The target is a putative addiction module antidote protein from Pseudomonadota.

Target sequence: MVKISELKRFDMADHLDSEEAIADYLSMILEEDDPEAFIQALGTVARARSMKEIAEKTGLNRESLYKALSGDSSPRYETIAKVVGALGLKIAIVPQTVH

Starting antibody Fv, numbered sequentially along each chain: VH: EVQLVQSGAEVKKPGASVKVSCKASGYTFTDYNIYWVRQAPGQGLEWIGEIDPEVGYTNFNEKFKSRATLTVDTSTSTAYLELSSLRSEDTAVYYCARIYYDDYWGQGTLVTVSS VL: DIQMTQSPSSLSASVGDRVTITCKASQNVFFFLAWFQQKPGKAPKGLIRSATTLESGVPSRFSGSGSGTDFTLTISSLQPEDFATYYCQQQETLTFTFGQGTKVEIK

All structures here are computed, and every binding outcome is a prediction from a modeled interface, not a measurement.

## Candidate 1

With heavy I99Y and light T95P, the antibody is predicted to perform about as well as the starting design. Neither original residue steadily touches the target. Heavy Y99 grazes target R47 and A48, while light P95 makes no steady contact. Target R47 trades heavy Y100 and light L94 for heavy E50 and light F96, perhaps an even exchange. The starting design remains the current lead, which only an improvement displaces.

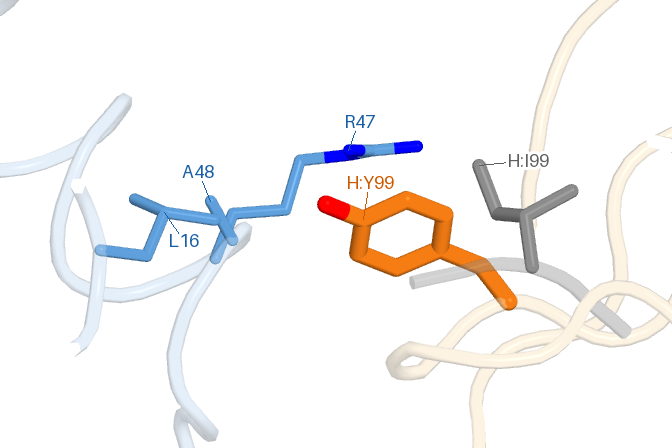
Heavy I99Y near target L16, R47 and A48, with the old side chain gray, the new one orange and target residues blue. Only one of the repeated predictions is pictured each time, with dashes for its possible hydrogen bonds; the text follows the consensus of the predictions, so the two can differ.

## Candidate 2

The predicted outcome of light S50D and light E92T is a large loss. In the current lead, light S50 hydrogen-bonds to target D14 and H15, and light E92 to target Y25 and T44. The candidate has no reliable modeled pose, so repulsion between the new aspartate and target D14 is only a guess.

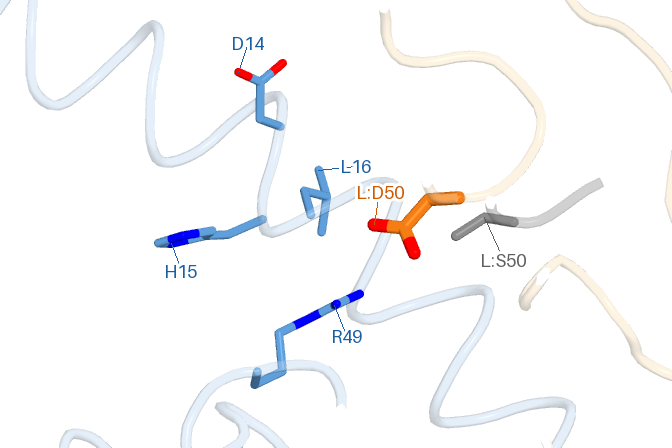
Light S50D beside target D14, H15, L16 and R49.

## Candidate 3

With heavy Y100L and light T53A, computed affinity improves, making this the current lead. Heavy Y100 rests against target R47 and A48, whereas leucine only brushes them. Light A53 touches target D14 just as threonine does. The contacts don't explain the gain.

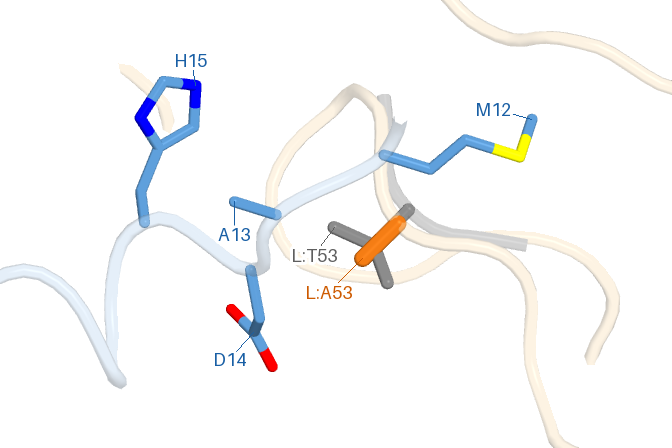
Light T53A beside target M12, A13, D14 and H15.

## Candidate 4

Heavy I99Y with light A53T is predicted to destabilize the complex. Heavy Y99 again only skims target R47 and A48, and heavy L100 picks up target S50. The restored threonine adds a hydrogen bond to the backbone of target D14, so the loss has no obvious source in the contacts.

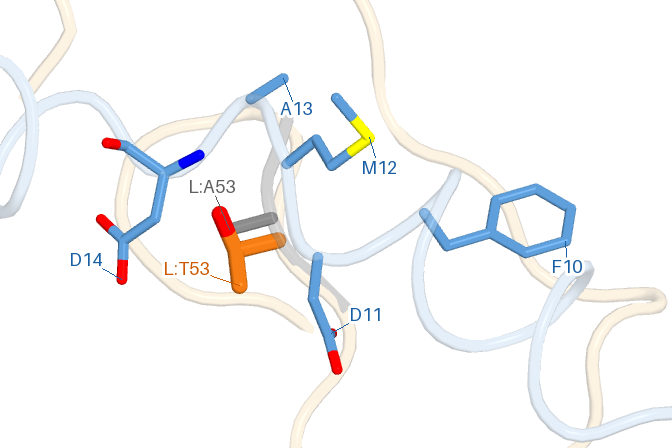
Light A53T near target M12, A13 and D14.

## Candidate 5

With heavy I99Y and heavy L100P, predicted binding goes up, and both replacements join the current lead. This time heavy Y99 settles against target R47 and A48, and heavy P100 against target A48. Heavy V55 also gains contact with target R62 and E63. Proline restricts the backbone and may shape CDR-H3 so the ring can seat, which would explain why the same tyrosine brings no gain earlier.

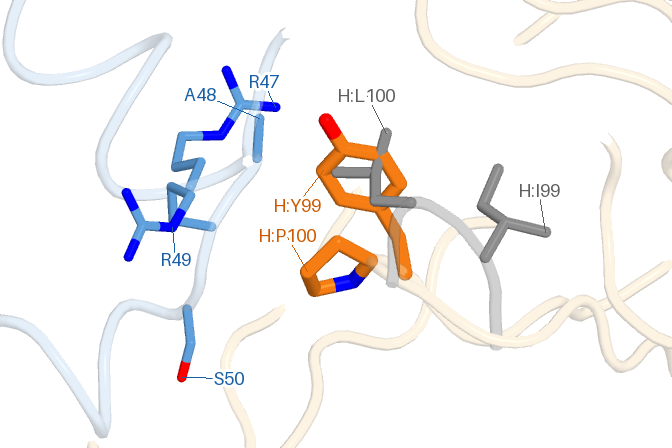
Heavy I99Y and L100P beside target R47, A48, R49 and S50.

## Candidate 6

The form with heavy T30Q and heavy Y99D is predicted to perform worse than the current lead. Heavy position 30 keeps its backbone hydrogen bond to target R62. Heavy D99 loses the tyrosine's hold on target R47 and A48, and heavy P100 leaves target A48 too. A short acid seems a poor substitute for the ring, even near an arginine.

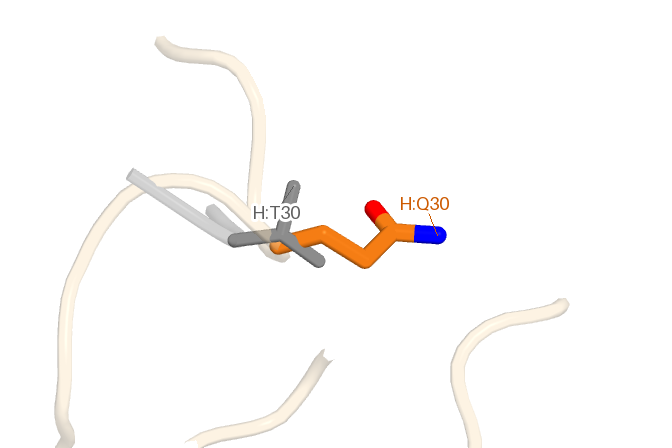
Heavy T30Q, with no target residue close enough to be drawn.

## Candidate 7

Light F32T with light E92I brings a large predicted loss in engagement. Threonine gives up the phenylalanine's contacts with target Y25 and T44. Isoleucine still touches target Y25 but lacks the glutamate's hydrogen bonds to both residues. The antibody shifts, and light F31 and S50 lose contacts around target D14 to L16, suggesting that the replaced pair helps position the light chain.

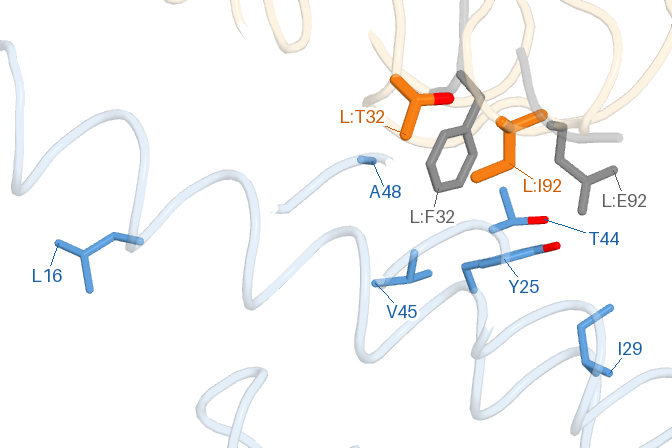
Light F32T and E92I near target Y25, I29, T44 and V45.

## Candidate 8

With heavy Y99H and light A53V, computed affinity declines sharply. The smaller histidine only grazes target R47, and valine keeps just a faint contact with target D14. Light F31 also moves from target H15 and L16 toward target I22. Either replacement could be responsible.

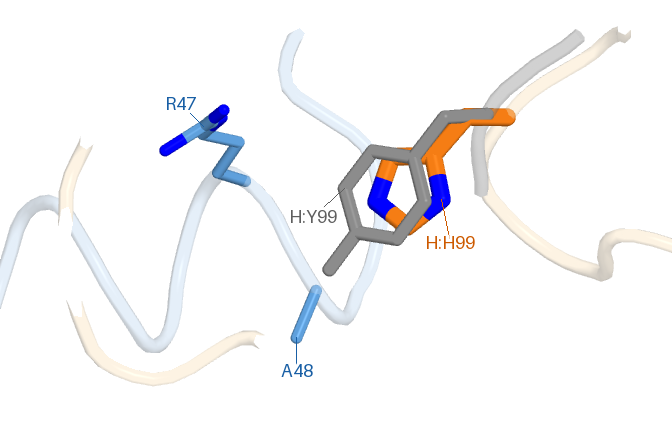
Heavy Y99H beside target R47 and A48.

## Candidate 9

Heavy N33L with heavy Y101N is predicted to stabilize the complex, and the pair enters the current lead. Heavy position 33, in CDR-H1, trades a hydrogen bond to target Y66 for leucine contact with target R47. Heavy position 101 gives up touching target R49 and makes no steady new contact. Leucine against the arginine's hydrocarbon stem is a plausible benefit, though neither replacement is tried alone.

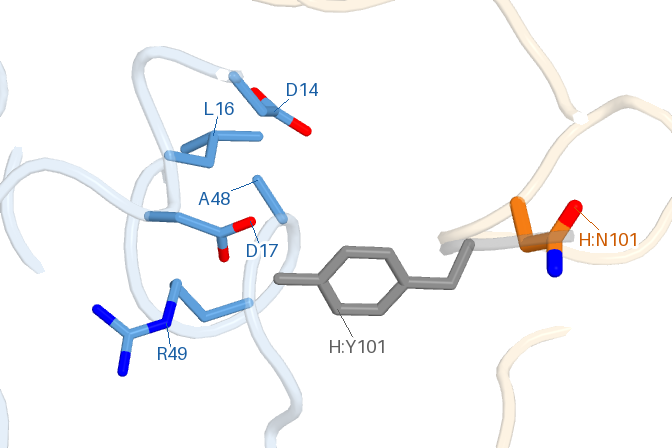
Heavy Y101N near target L16, D17, A48 and R49.

## Candidate 10

With heavy T30I and heavy D52K, predicted binding goes far down. The backbone bond from heavy position 30 again survives. Heavy D52, in CDR-H2, forms a salt bridge with target R62 and a hydrogen bond with target Y66, while lysine merely leans on that tyrosine. Placing a positive charge beside the arginine probably hurts, even though heavy D31 and E54 now pair with it.

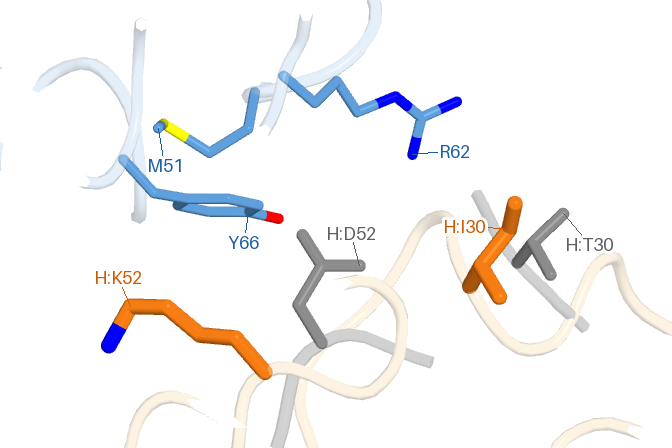
Heavy D52K and T30I near target M51, R62 and Y66.

## Candidate 11

The form with heavy D52K and light F31A is predicted to perform far worse than the current lead. Besides repeating the charge reversal, it removes a CDR-L1 ring that covers target H15, L16 and A21. No dependable pose emerges, so the new contacts are unknown.

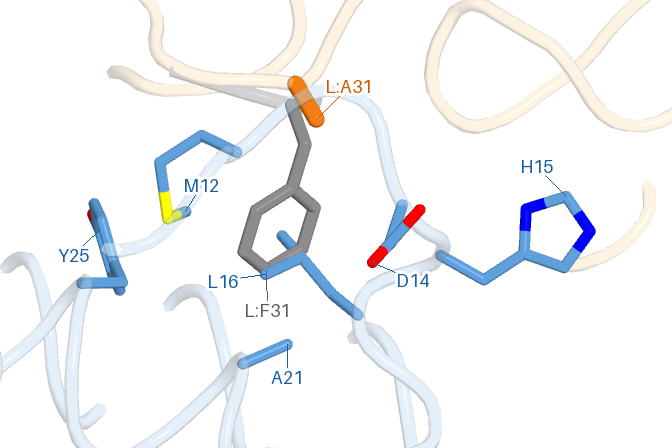
Light F31A near target H15, L16, A21 and Y25.

## Candidate 12

The predicted result of heavy E54D and light F31S is a large loss. Heavy D54 adds a salt bridge to target R62, but the small, polar light S31 holds none of the phenylalanine's contacts. Light R49, S50 and A53 also lose contacts with target D14, so the ring may support that whole neighborhood.

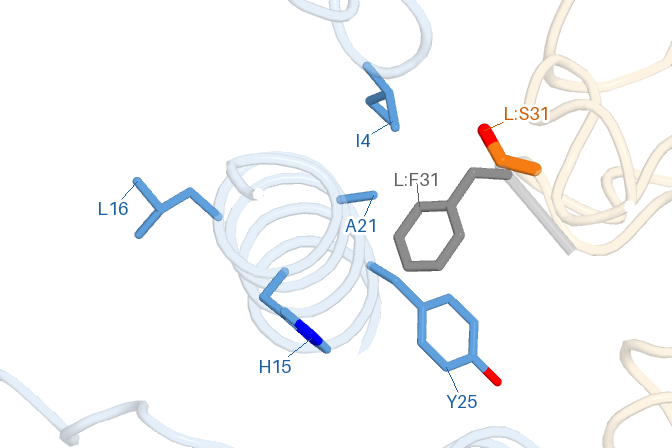
Light F31S near target H15, L16, A21 and Y25.

## Candidate 13

With light F31M and light S50A, computed affinity declines. Methionine reaches target A21 and I22 but misses target H15 and L16. Alanine has no hydroxyl to bond with target D14, the antibody shifts, and light R49 loses its salt bridge to that aspartate. A flexible hydrophobic chain apparently cannot hold this patch, at least without the serine.

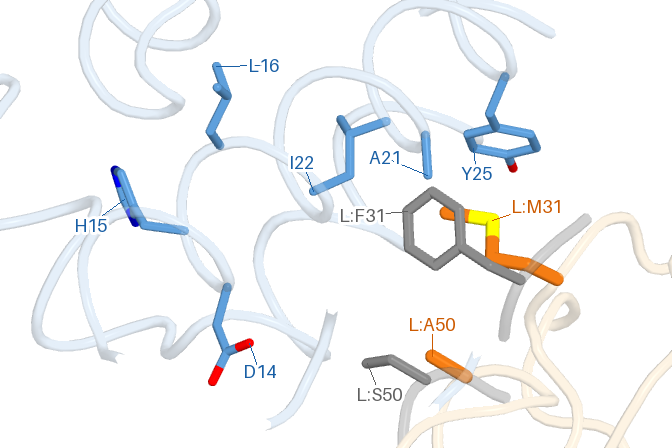
Light F31M and S50A near target D14, H15, L16, A21 and I22.

## Candidate 14

Heavy Y57F with light S50F is predicted to destabilize the complex severely. Heavy F57 keeps the contact with target Y66, so suspicion falls on light F50. It leaves target D14 and H15 for target A48, and light R49 loses its salt bridge to target D14.

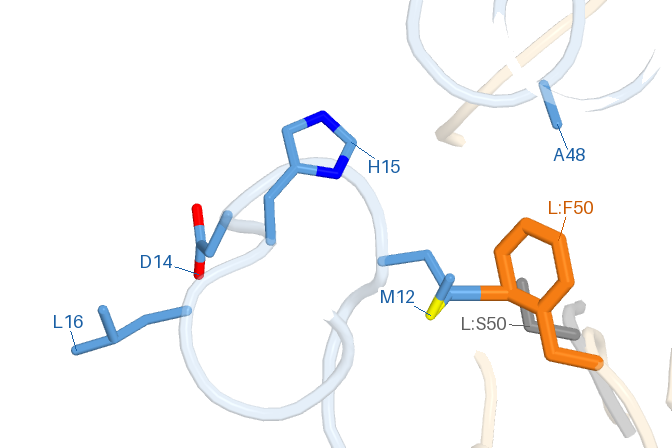
Light S50F near target D14, H15, L16 and A48.

## Candidate 15

With heavy E50D and heavy Y99Q, predicted binding goes down. The shorter acid preserves the salt bridge to target R47, but glutamine makes no steady contact. As with aspartate and histidine, losing the broad ring against target R47 and A48 is a likely cost.

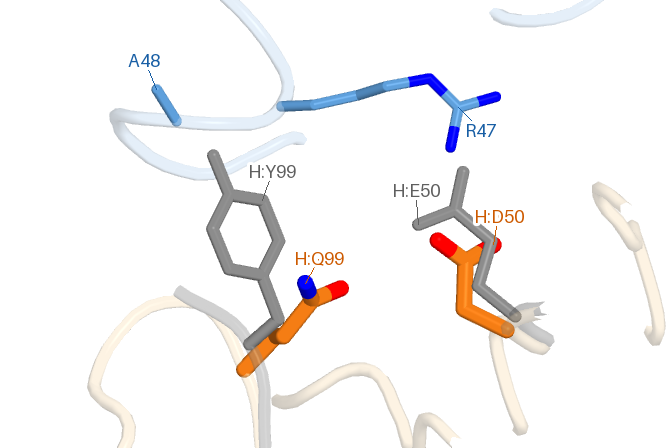
Heavy Y99Q and E50D beside target R47 and A48.

## Candidate 16

The form with light F30V and light F31R is predicted to perform far worse than the current lead. Light F30 spans target Y25, M28 and I29, while valine reaches only the tyrosine. Light R31 keeps only target A21, and light S50 loses its bond to target D14. This largely hydrophobic surface seems to need aromatic coverage.

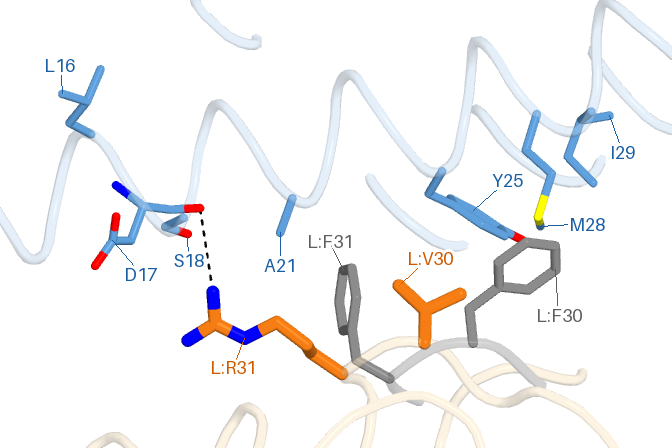
Light F30V and F31R near target L16, A21, Y25, M28 and I29.

## Candidate 17

Heavy L33F with light S50V gives a predicted loss in engagement. Heavy F33 extends beyond target R47 to M51 and Y66, and light V50 touches target D14, H15 and L16. However, the serine's hydrogen bond to target D14 disappears, as does the one from heavy T30 to target R62. The added contact apparently does not compensate.

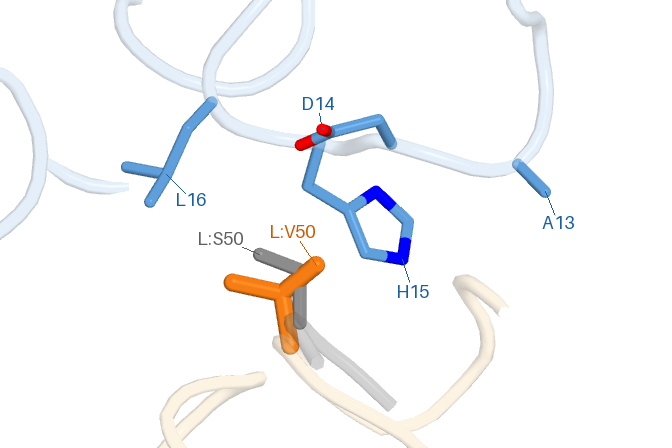
Light S50V beside target A13, D14, H15 and L16.

## What the predictions favor

The best design overall is candidate 9, predicted to bind far better than the starting antibody. It carries heavy N33L, I99Y, Y100P and Y101N, plus light T53A.

Final sequence: VH: EVQLVQSGAEVKKPGASVKVSCKASGYTFTDYLIYWVRQAPGQGLEWIGEIDPEVGYTNFNEKFKSRATLTVDTSTSTAYLELSSLRSEDTAVYYCARYPNDDYWGQGTLVTVSS VL: DIQMTQSPSSLSASVGDRVTITCKASQNVFFFLAWFQQKPGKAPKGLIRSATALESGVPSRFSGSGSGTDFTLTISSLQPEDFATYYCQQQETLTFTFGQGTKVEIK

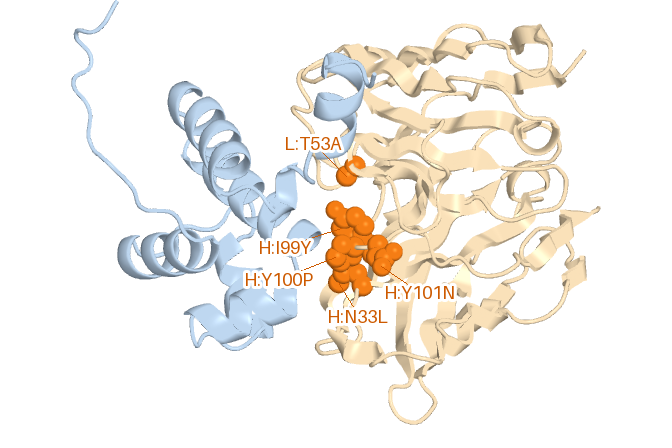
The final complex, with the target pale blue, the antibody pale orange and side chains that differ from the start as orange spheres.

Because replacements come in pairs, preferences at single positions are inferences. On the light chain, the predictions favor phenylalanines at 30, 31 and 32 over the target surface from H15 to I29, with light E92 hydrogen-bonding to target Y25 and T44. Target D14 is best served by light R49 and the small hydroxyl side chain of light S50, with alanine at light 53.

On the heavy chain, they favor Y99 together with P100 against target R47 and A48, with L33 and an acid at 50 also meeting that arginine. Target R62 and Y66 call for the negative charge of heavy D52, flanked by heavy V55 and an aromatic ring at heavy 57.

The changes to avoid are shrinking the light-chain phenylalanines or making them polar, replacing light S50, swapping heavy Y99 for a smaller polar residue, and putting a positive charge at heavy 52.